Side-chain swaps in a nanobody against a Pseudomonadota transporter

The target, a Pseudomonadota transporter (possibly just one domain of it): MIGDANGTIEMNVGTANTLTIPPNSSVAFPISTVINFTQLGAGQTTVTAGVGVTLRNRNGLKTAGQYAMGTLYKRGTDEWVVGGDVSP

The starting nanobody, numbered sequentially along its chain: QVQLQESGGGLVQAGGSLRLSCAASERTSGIPFMGWFRQAPGREREFLAQISRSGSSTYYAESVKDRTTISRDNAKNTVYLEMNNLNADDTGIYFCAATRFFSDEPGSFFQYWGQGTQVTVSS

Computed backbone of the complex, before any changes:
Amino acid sequence: MIGDANGTIEMNVGTANTLTIPPNSSVAFPISTVINFTQLGAGQTTVTAGVGVTLRNRNGLKTAGQYAMGTLYKRGTDEWVVGGDVSP
Amino acid sequence: QVQLQESGGGLVQAGGSLRLSCAASERTSGIPFMGWFRQAPGREREFLAQISRSGSSTYYAESVKDRTTISRDNAKNTVYLEMNNLNADDTGIYFCAATRFFSDEPGSFFQYWGQGTQVTVSS
Repeated sequence: MIGDANGTIEMNVGTANTLTIPPNSSVAFPISTVINFTQLGAGQTTVTAGVGVTLRNRNGLKTAGQYAMGTLYKRGTDEWVVGGDVSP
Repeated sequence: QVQLQESGGGLVQAGGSLRLSCAASERTSGIPFMGWFRQAPGREREFLAQISRSGSSTYYAESVKDRTTISRDNAKNTVYLEMNNLNADDTGIYFCAATRFFSDEPGSFFQYWGQGTQVTVSS
């Protein structure tokens, strides 16, 4: 099953948009979950914390351009790390 | 993590209708959005419709909204697509899709995809 193998979030939006990371109370992803994302459309995606969620990042939370790829890593109940081709 | 399997494709006469089903490996009540896409030969994948977890919110691509219906039955873990008045331009592979991420823009942020089912419209 091809669909099950990836689970990559495809952001195919022509205008600036937001990818909101849900709290554990809304979507209970297992700790250590890794989810890739890729910006397919022309619109820049900003990764944003849902209520009660702590986001950690080194280089920012906005995709760096069309076809930028990155990763969401669930480190704790409401703690995620964002990395990849992202910018301030 | 989420496996999707489409069914109901095949050969359809022009002017006819299709009804596709998509079975999910997990309870669909835990999946905020499910949708349908299609891909004609040599073309990019095209968004058709999506439906919210409860079924109360639906969105259709403008090109097909007048003849298309999406529905879901969470008890059966199944999402359906009905499309009427088919023509040759409707030929392609139809994909069921799902996501656990909210988007303001319909047809975006999908993360799980089925294998697809072929629909061929003949005259």

Every structure and binding outcome here comes from computation, and none from experiment.

Step 1. What does F101Y/Q111N/Y112F do in the nanobody's CDR3 loop?

Prediction: It is expected to hurt badly, so the starting design remains the best design so far. In that design, F101 nestles among target I9, L19, P22, F29, I35 and L72. Q111 hydrogen-bonds to the backbone of target G7, and Y112 rests against the same glycine. The variant has no reliable placement. A hydroxyl may be costly in the greasy pocket around F101, though the other swaps could also be responsible.

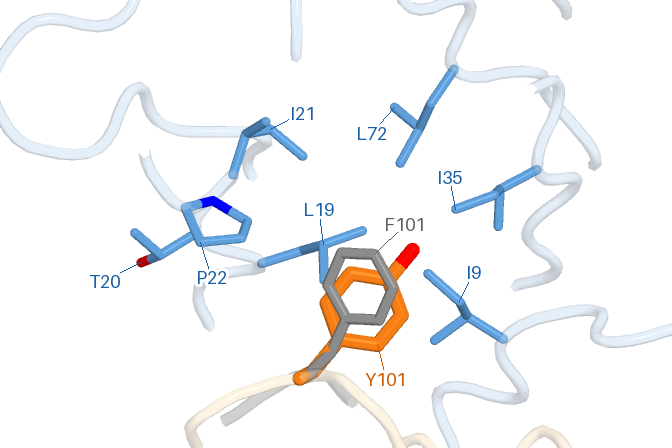
F101Y overlaid on the earlier pose near target I9, L19 and L72, with the old side chain gray, the new one orange and target residues blue. Only one of the repeated predictions is pictured each time, with dashes for its possible hydrogen bonds; the description keeps to bonds found in a majority of the models.

Step 2. How does F109Y/F110W/Y112R fare, also in CDR3?

Prediction: It comes out far behind. Originally, binder F109 lies against target I9, M11, T18 and L19, and both F109 and F110 pair their backbones with target E10. The variant docks differently: Y109 meets target T20, P22, P23, S26 and V27, W110 bonds to the backbone of target S26, and R112 finds no lasting partner. These contacts apparently do not make up for leaving the E10 strand.

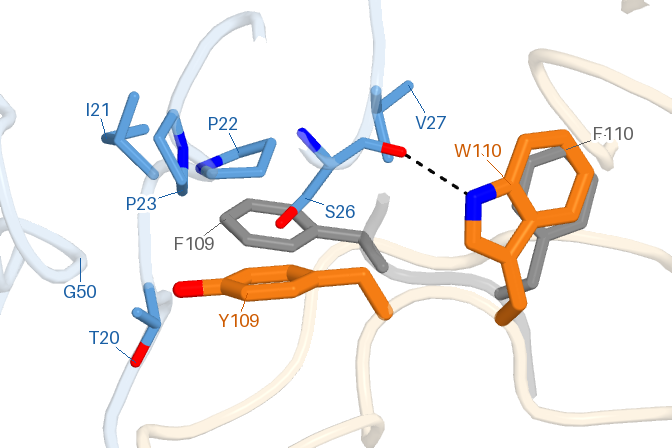
F109Y and F110W near target P22, S26 and V27, with the old binder overlaid on the variant's pose.

Step 3. What if three aromatic residues become leucine, in F101L/F109L/Y112L?

Prediction: Predicted affinity is much lower, and the model cannot settle on a pose. Leucine is hydrophobic too, but it is smaller and not flat. It may fit less well where the two phenylalanines flank target I9 and L19.

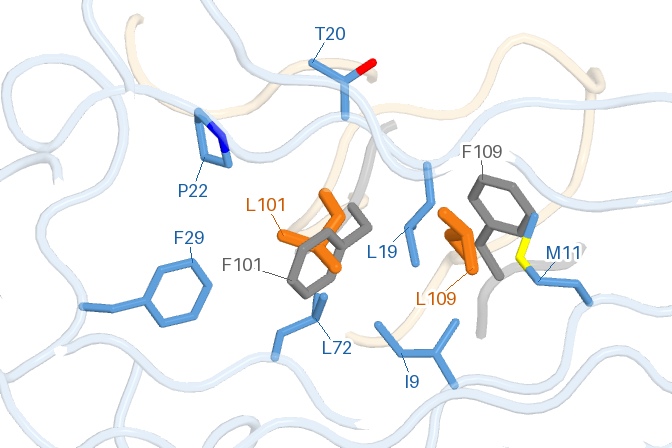
F101L and F109L beside target I9, M11, L19 and F29.

Step 4. What follows from F109L/F110W?

Prediction: The pair is predicted to destabilize the complex severely, leaving its arrangement uncertain. Both binder positions pair with target E10 through the backbone, which leucine and tryptophan could still do in principle. Their different shapes may disturb how this stretch lies against the target.

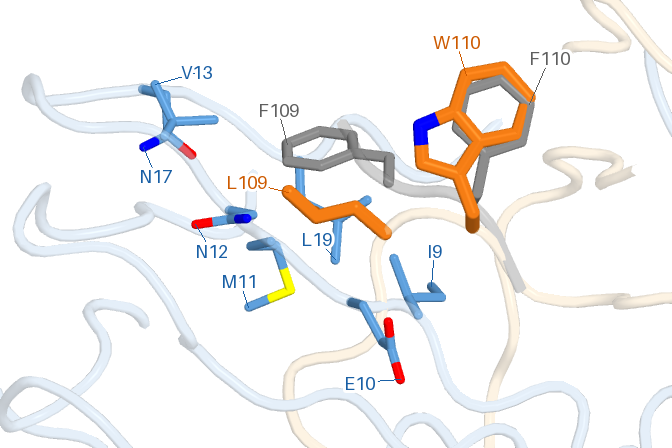
F109L and F110W overlaid on the earlier pose, near target I9, E10 and M11.

Step 5. Where does F101I/F109P leave the design?

Prediction: It falls far behind, with no dependable pose. Proline lacks a backbone NH and restricts the chain's shape, which could upset pairing with target E10. Isoleucine branches close to the backbone and may not reach as far toward target I35 and L72.

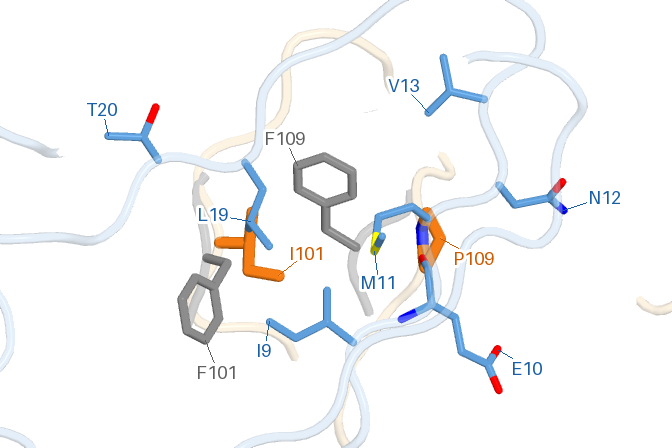
F101I and F109P overlaid on the earlier pose, near target I9, E10 and L19.

Step 6. What is the effect of S108G/F109N/Y112A?

Prediction: This set is expected to hurt greatly, and no clear docking emerges. Binder S108 only grazes target E10, N12 and V13. The other swaps remove the rings that lie against target M11 and G7, perhaps giving up packing with nothing to replace it.

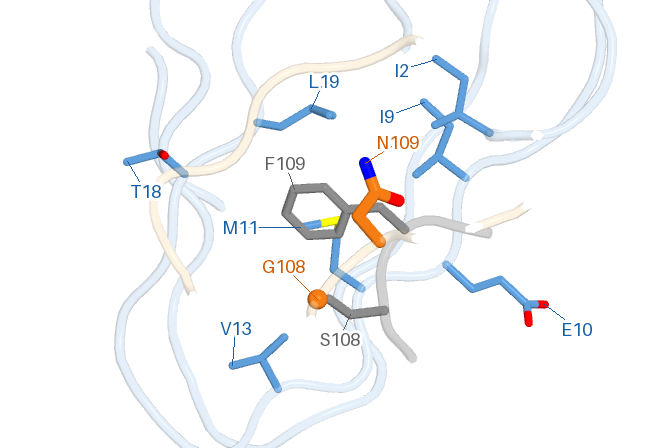
F109N and S108G beside target I9, E10, M11 and V13.

Step 7. How does F101V/Y112F compare?

Prediction: It is predicted to diminish binding sharply. The nanobody shifts to another pose, where V101 touches target E10 instead of the hydrophobic pocket and F112 makes no stable contact. Valine is probably too small to fill the space that F101 occupies, although the lost tyrosine hydroxyl may also matter.

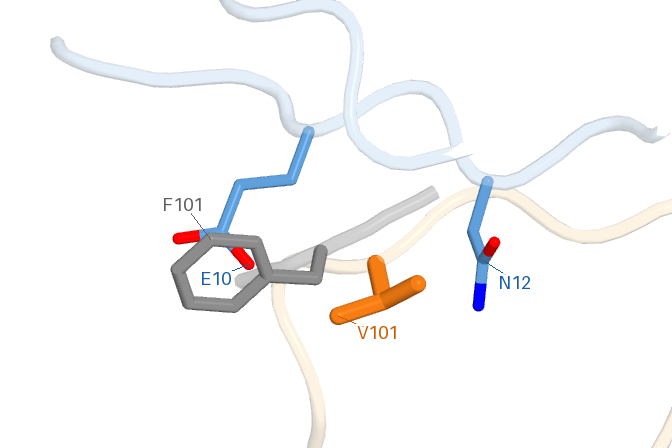
F101V near target E10 and N12, with the old binder overlaid on the variant's pose.

Step 8. What do two tyrosines, F109Y/Q111Y, bring?

Prediction: Predicted affinity is far lower, and the binder's position is unresolved. Binder Q111 normally touches target I9 and bonds to target G7 through both backbone and side chain. Tyrosine replaces its flexible amide with a bulky ring, while Y109 adds a hydroxyl beside a largely nonpolar patch. Either could be a poor fit.

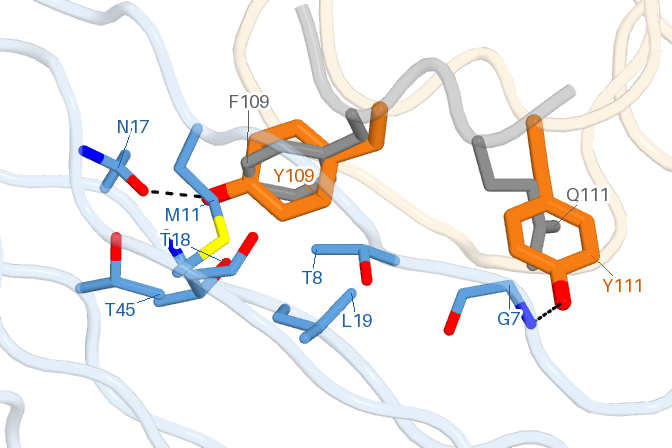
F109Y and Q111Y beside target G7, T8, M11 and L19.

Step 9. And tyrosines earlier in CDR3, with R100Y/F101Y/E105Y?

Prediction: The variant comes out well behind and has no trustworthy pose. In the starting design, R100 leans on target F29 and E105 on target V13. Rigid rings may suit these spots less than flexible chains do. F101Y also recurs from step 1, so blame cannot be assigned.

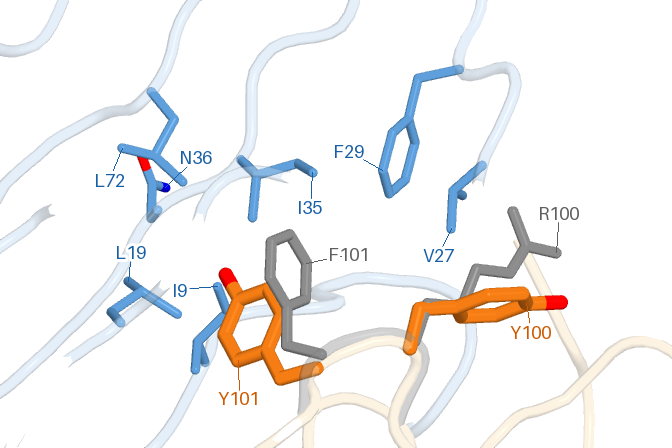
F101Y and R100Y overlaid on the earlier pose, near target V27, F29 and I35.

Step 10. What happens with F110W/Y112I?

Prediction: A large loss of binding is expected. As in step 2, the nanobody moves and W110 bonds to the backbone of target S26 in place of E10. It also touches target V27, while I112 holds no consistent contact. The repeat suggests that tryptophan here encourages a competing pose, though both variants also lose Y112.

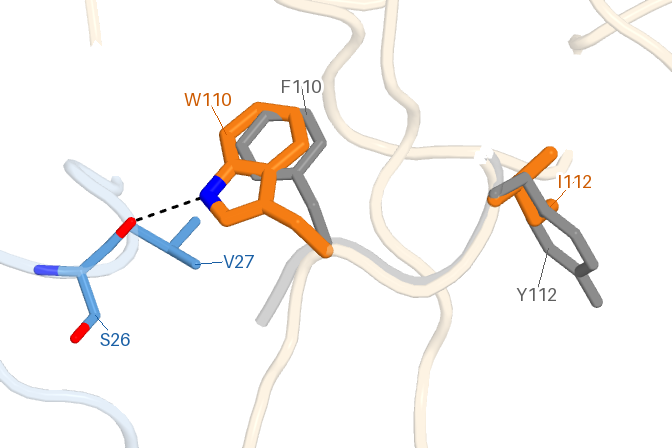
F110W and Y112I with target S26 and V27, the old binder overlaid on the variant's pose.

Step 11. How does R100L/S108N/F110L turn out?

Prediction: It is predicted to destabilize the complex greatly, and no firm pose is found. Leucine could in principle cover target F29 as R100 does, and could keep F110's backbone bond to target E10. The contacts therefore offer no clear explanation.

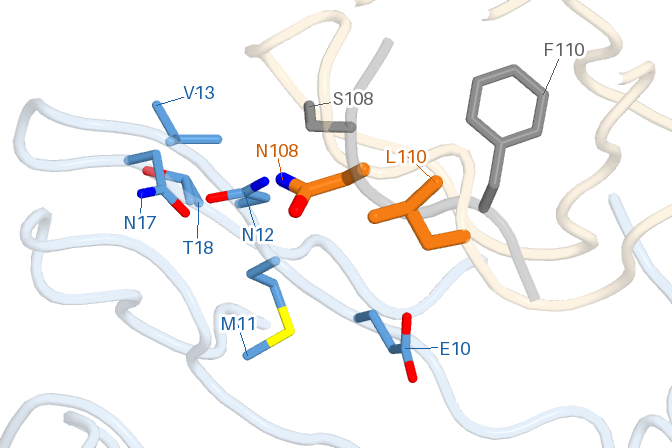
S108N and F110L beside target E10, M11, N12 and V13.

Step 12. What does F101W/Y112M change?

Prediction: Predicted affinity drops steeply, with no convincing placement. Tryptophan may be too large for the pocket between target I9, L19 and L72, and methionine offers no ring to lay over target G7. Smaller and larger replacements for F101 have both fared poorly, hinting at a close fit, although each came with other swaps.

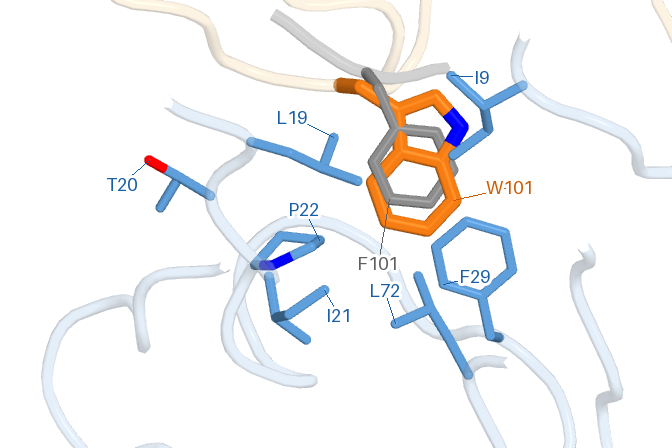
F101W among target I9, L19, P22, F29 and L72.

Step 13. What about trading two charged residues for hydrophobic ones, in R100I/E105M?

Prediction: The trade is expected to hurt substantially, and the docking becomes unclear. The binder's R100 and E105 touch nonpolar target residues, F29 and V13, yet greasier replacements bring no benefit. The contacts do not say why. Charged tips may suit positions that stay partly in water.

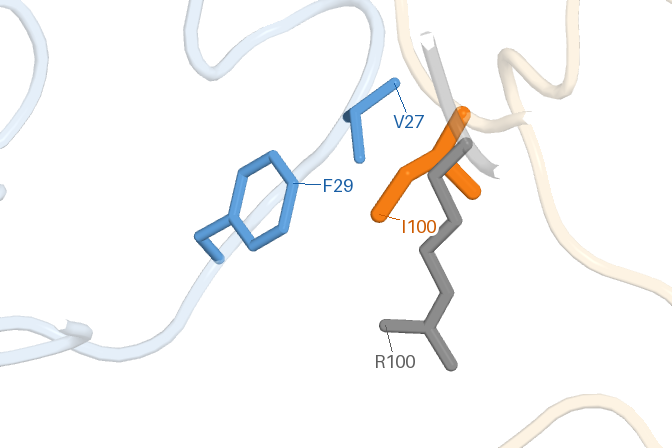
R100I next to target V27 and F29.

Step 14. What comes of S108P/F109L?

Prediction: It finishes far behind the starting design, without a well-defined pose. Proline would stiffen the loop just before the stretch that pairs with target E10. F109L also appears in steps 3 and 4, however, so the proline may not be the cause.

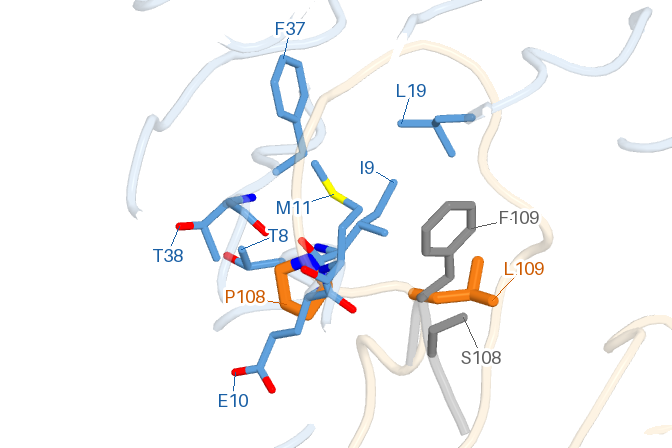
F109L and S108P overlaid on the earlier pose, near target I9, E10 and M11.

Step 15. How does E105D/S108G perform?

Prediction: It is predicted to boost binding and becomes the best design so far, with both swaps carried forward. D105 keeps the contact with target V13, G108 still only brushes target E10 and V13, and binder F109 now also reaches target N17. A shorter acid and a more flexible backbone may let the loop settle closer. Neither swap earns the credit alone, and S108G was also part of the poor variant in step 6.

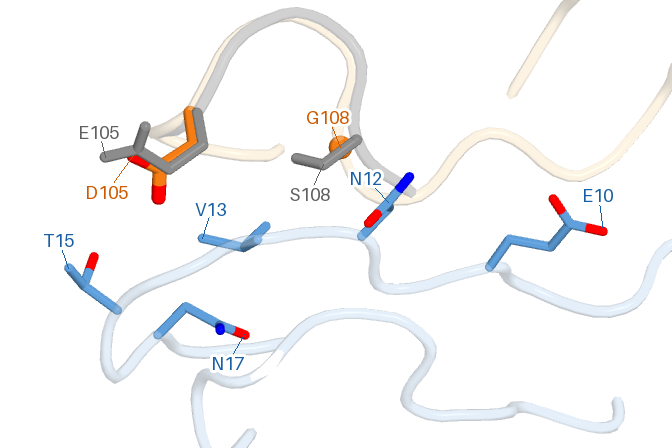
S108G and E105D beside target E10, V13 and N17.

Step 16. Building on that design, what does S57T/D105R/F109S do?

Prediction: It comes out ahead, and all three swaps are kept. R105 retains target V13, adds packing against target N17, and hydrogen-bonds to target T15 and the backbone of A16. Arginine's length and hydrogen-bond donors appear to suit this target loop. S109 touches only target M11, giving up the ring's contacts with target I9, N17, T18 and L19. In CDR2, T57 stays clear of the target, as S57 did.

Elsewhere, binder R53 gains a bond to the backbone of target S26, F101 adds target I21, and F102 pairs its backbone with target T20. The small serine may make room for CDR3 to reseat, but its contribution cannot be separated from arginine's. The ring at 109 is evidently dispensable in this setting.

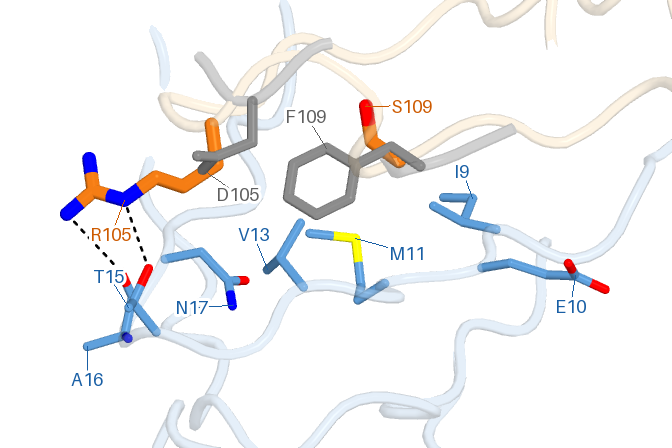
F109S and D105R beside target M11, V13, T15, A16 and N17.

The best design overall is the one from step 16. It carries S57T/E105R/S108G/F109S relative to the start, has a confidently modelled interface, and is predicted to bind far better.

Its sequence: QVQLQESGGGLVQAGGSLRLSCAASERTSGIPFMGWFRQAPGREREFLAQISRSGSTTYYAESVKDRTTISRDNAKNTVYLEMNNLNADDTGIYFCAATRFFSDRPGGSFQYWGQGTQVTVSS

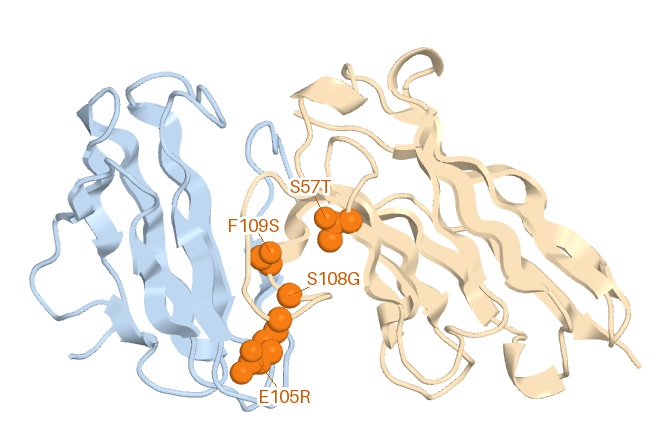
The whole final complex, with the target pale blue, the binder pale orange and side chains that differ from the start as orange spheres.

For this target, the predictions favor a CDR3 that combines a hydrophobic anchor with extensive backbone hydrogen bonding. The anchor is binder F101, surrounded by target I9, L19, I21, P22, F29, I35 and L72, with binder R100 alongside on target V27 and F29. Binder F102, S103 and D104 follow the target strand at T18 and T20, while F110 pairs with target E10. Binder Q111 and Y112 bond to the target backbone at G7, and Y112 and framework Q1 both bond to A5. Binder R53 adds its bond to target S26.

The favored side chains are phenylalanine at 101 and 110, glutamine at 111 and tyrosine at 112. At 105 the predictions favor arginine, reaching target T15 and A16, in combination with small residues at 108 and 109. They discourage resizing F101 or giving it a hydroxyl, placing tryptophan at 110 or proline at 108 or 109, and replacing the charged residues at 100 and 105 with hydrophobic ones. Every swap was tested alongside others, so these preferences are inferences from combinations.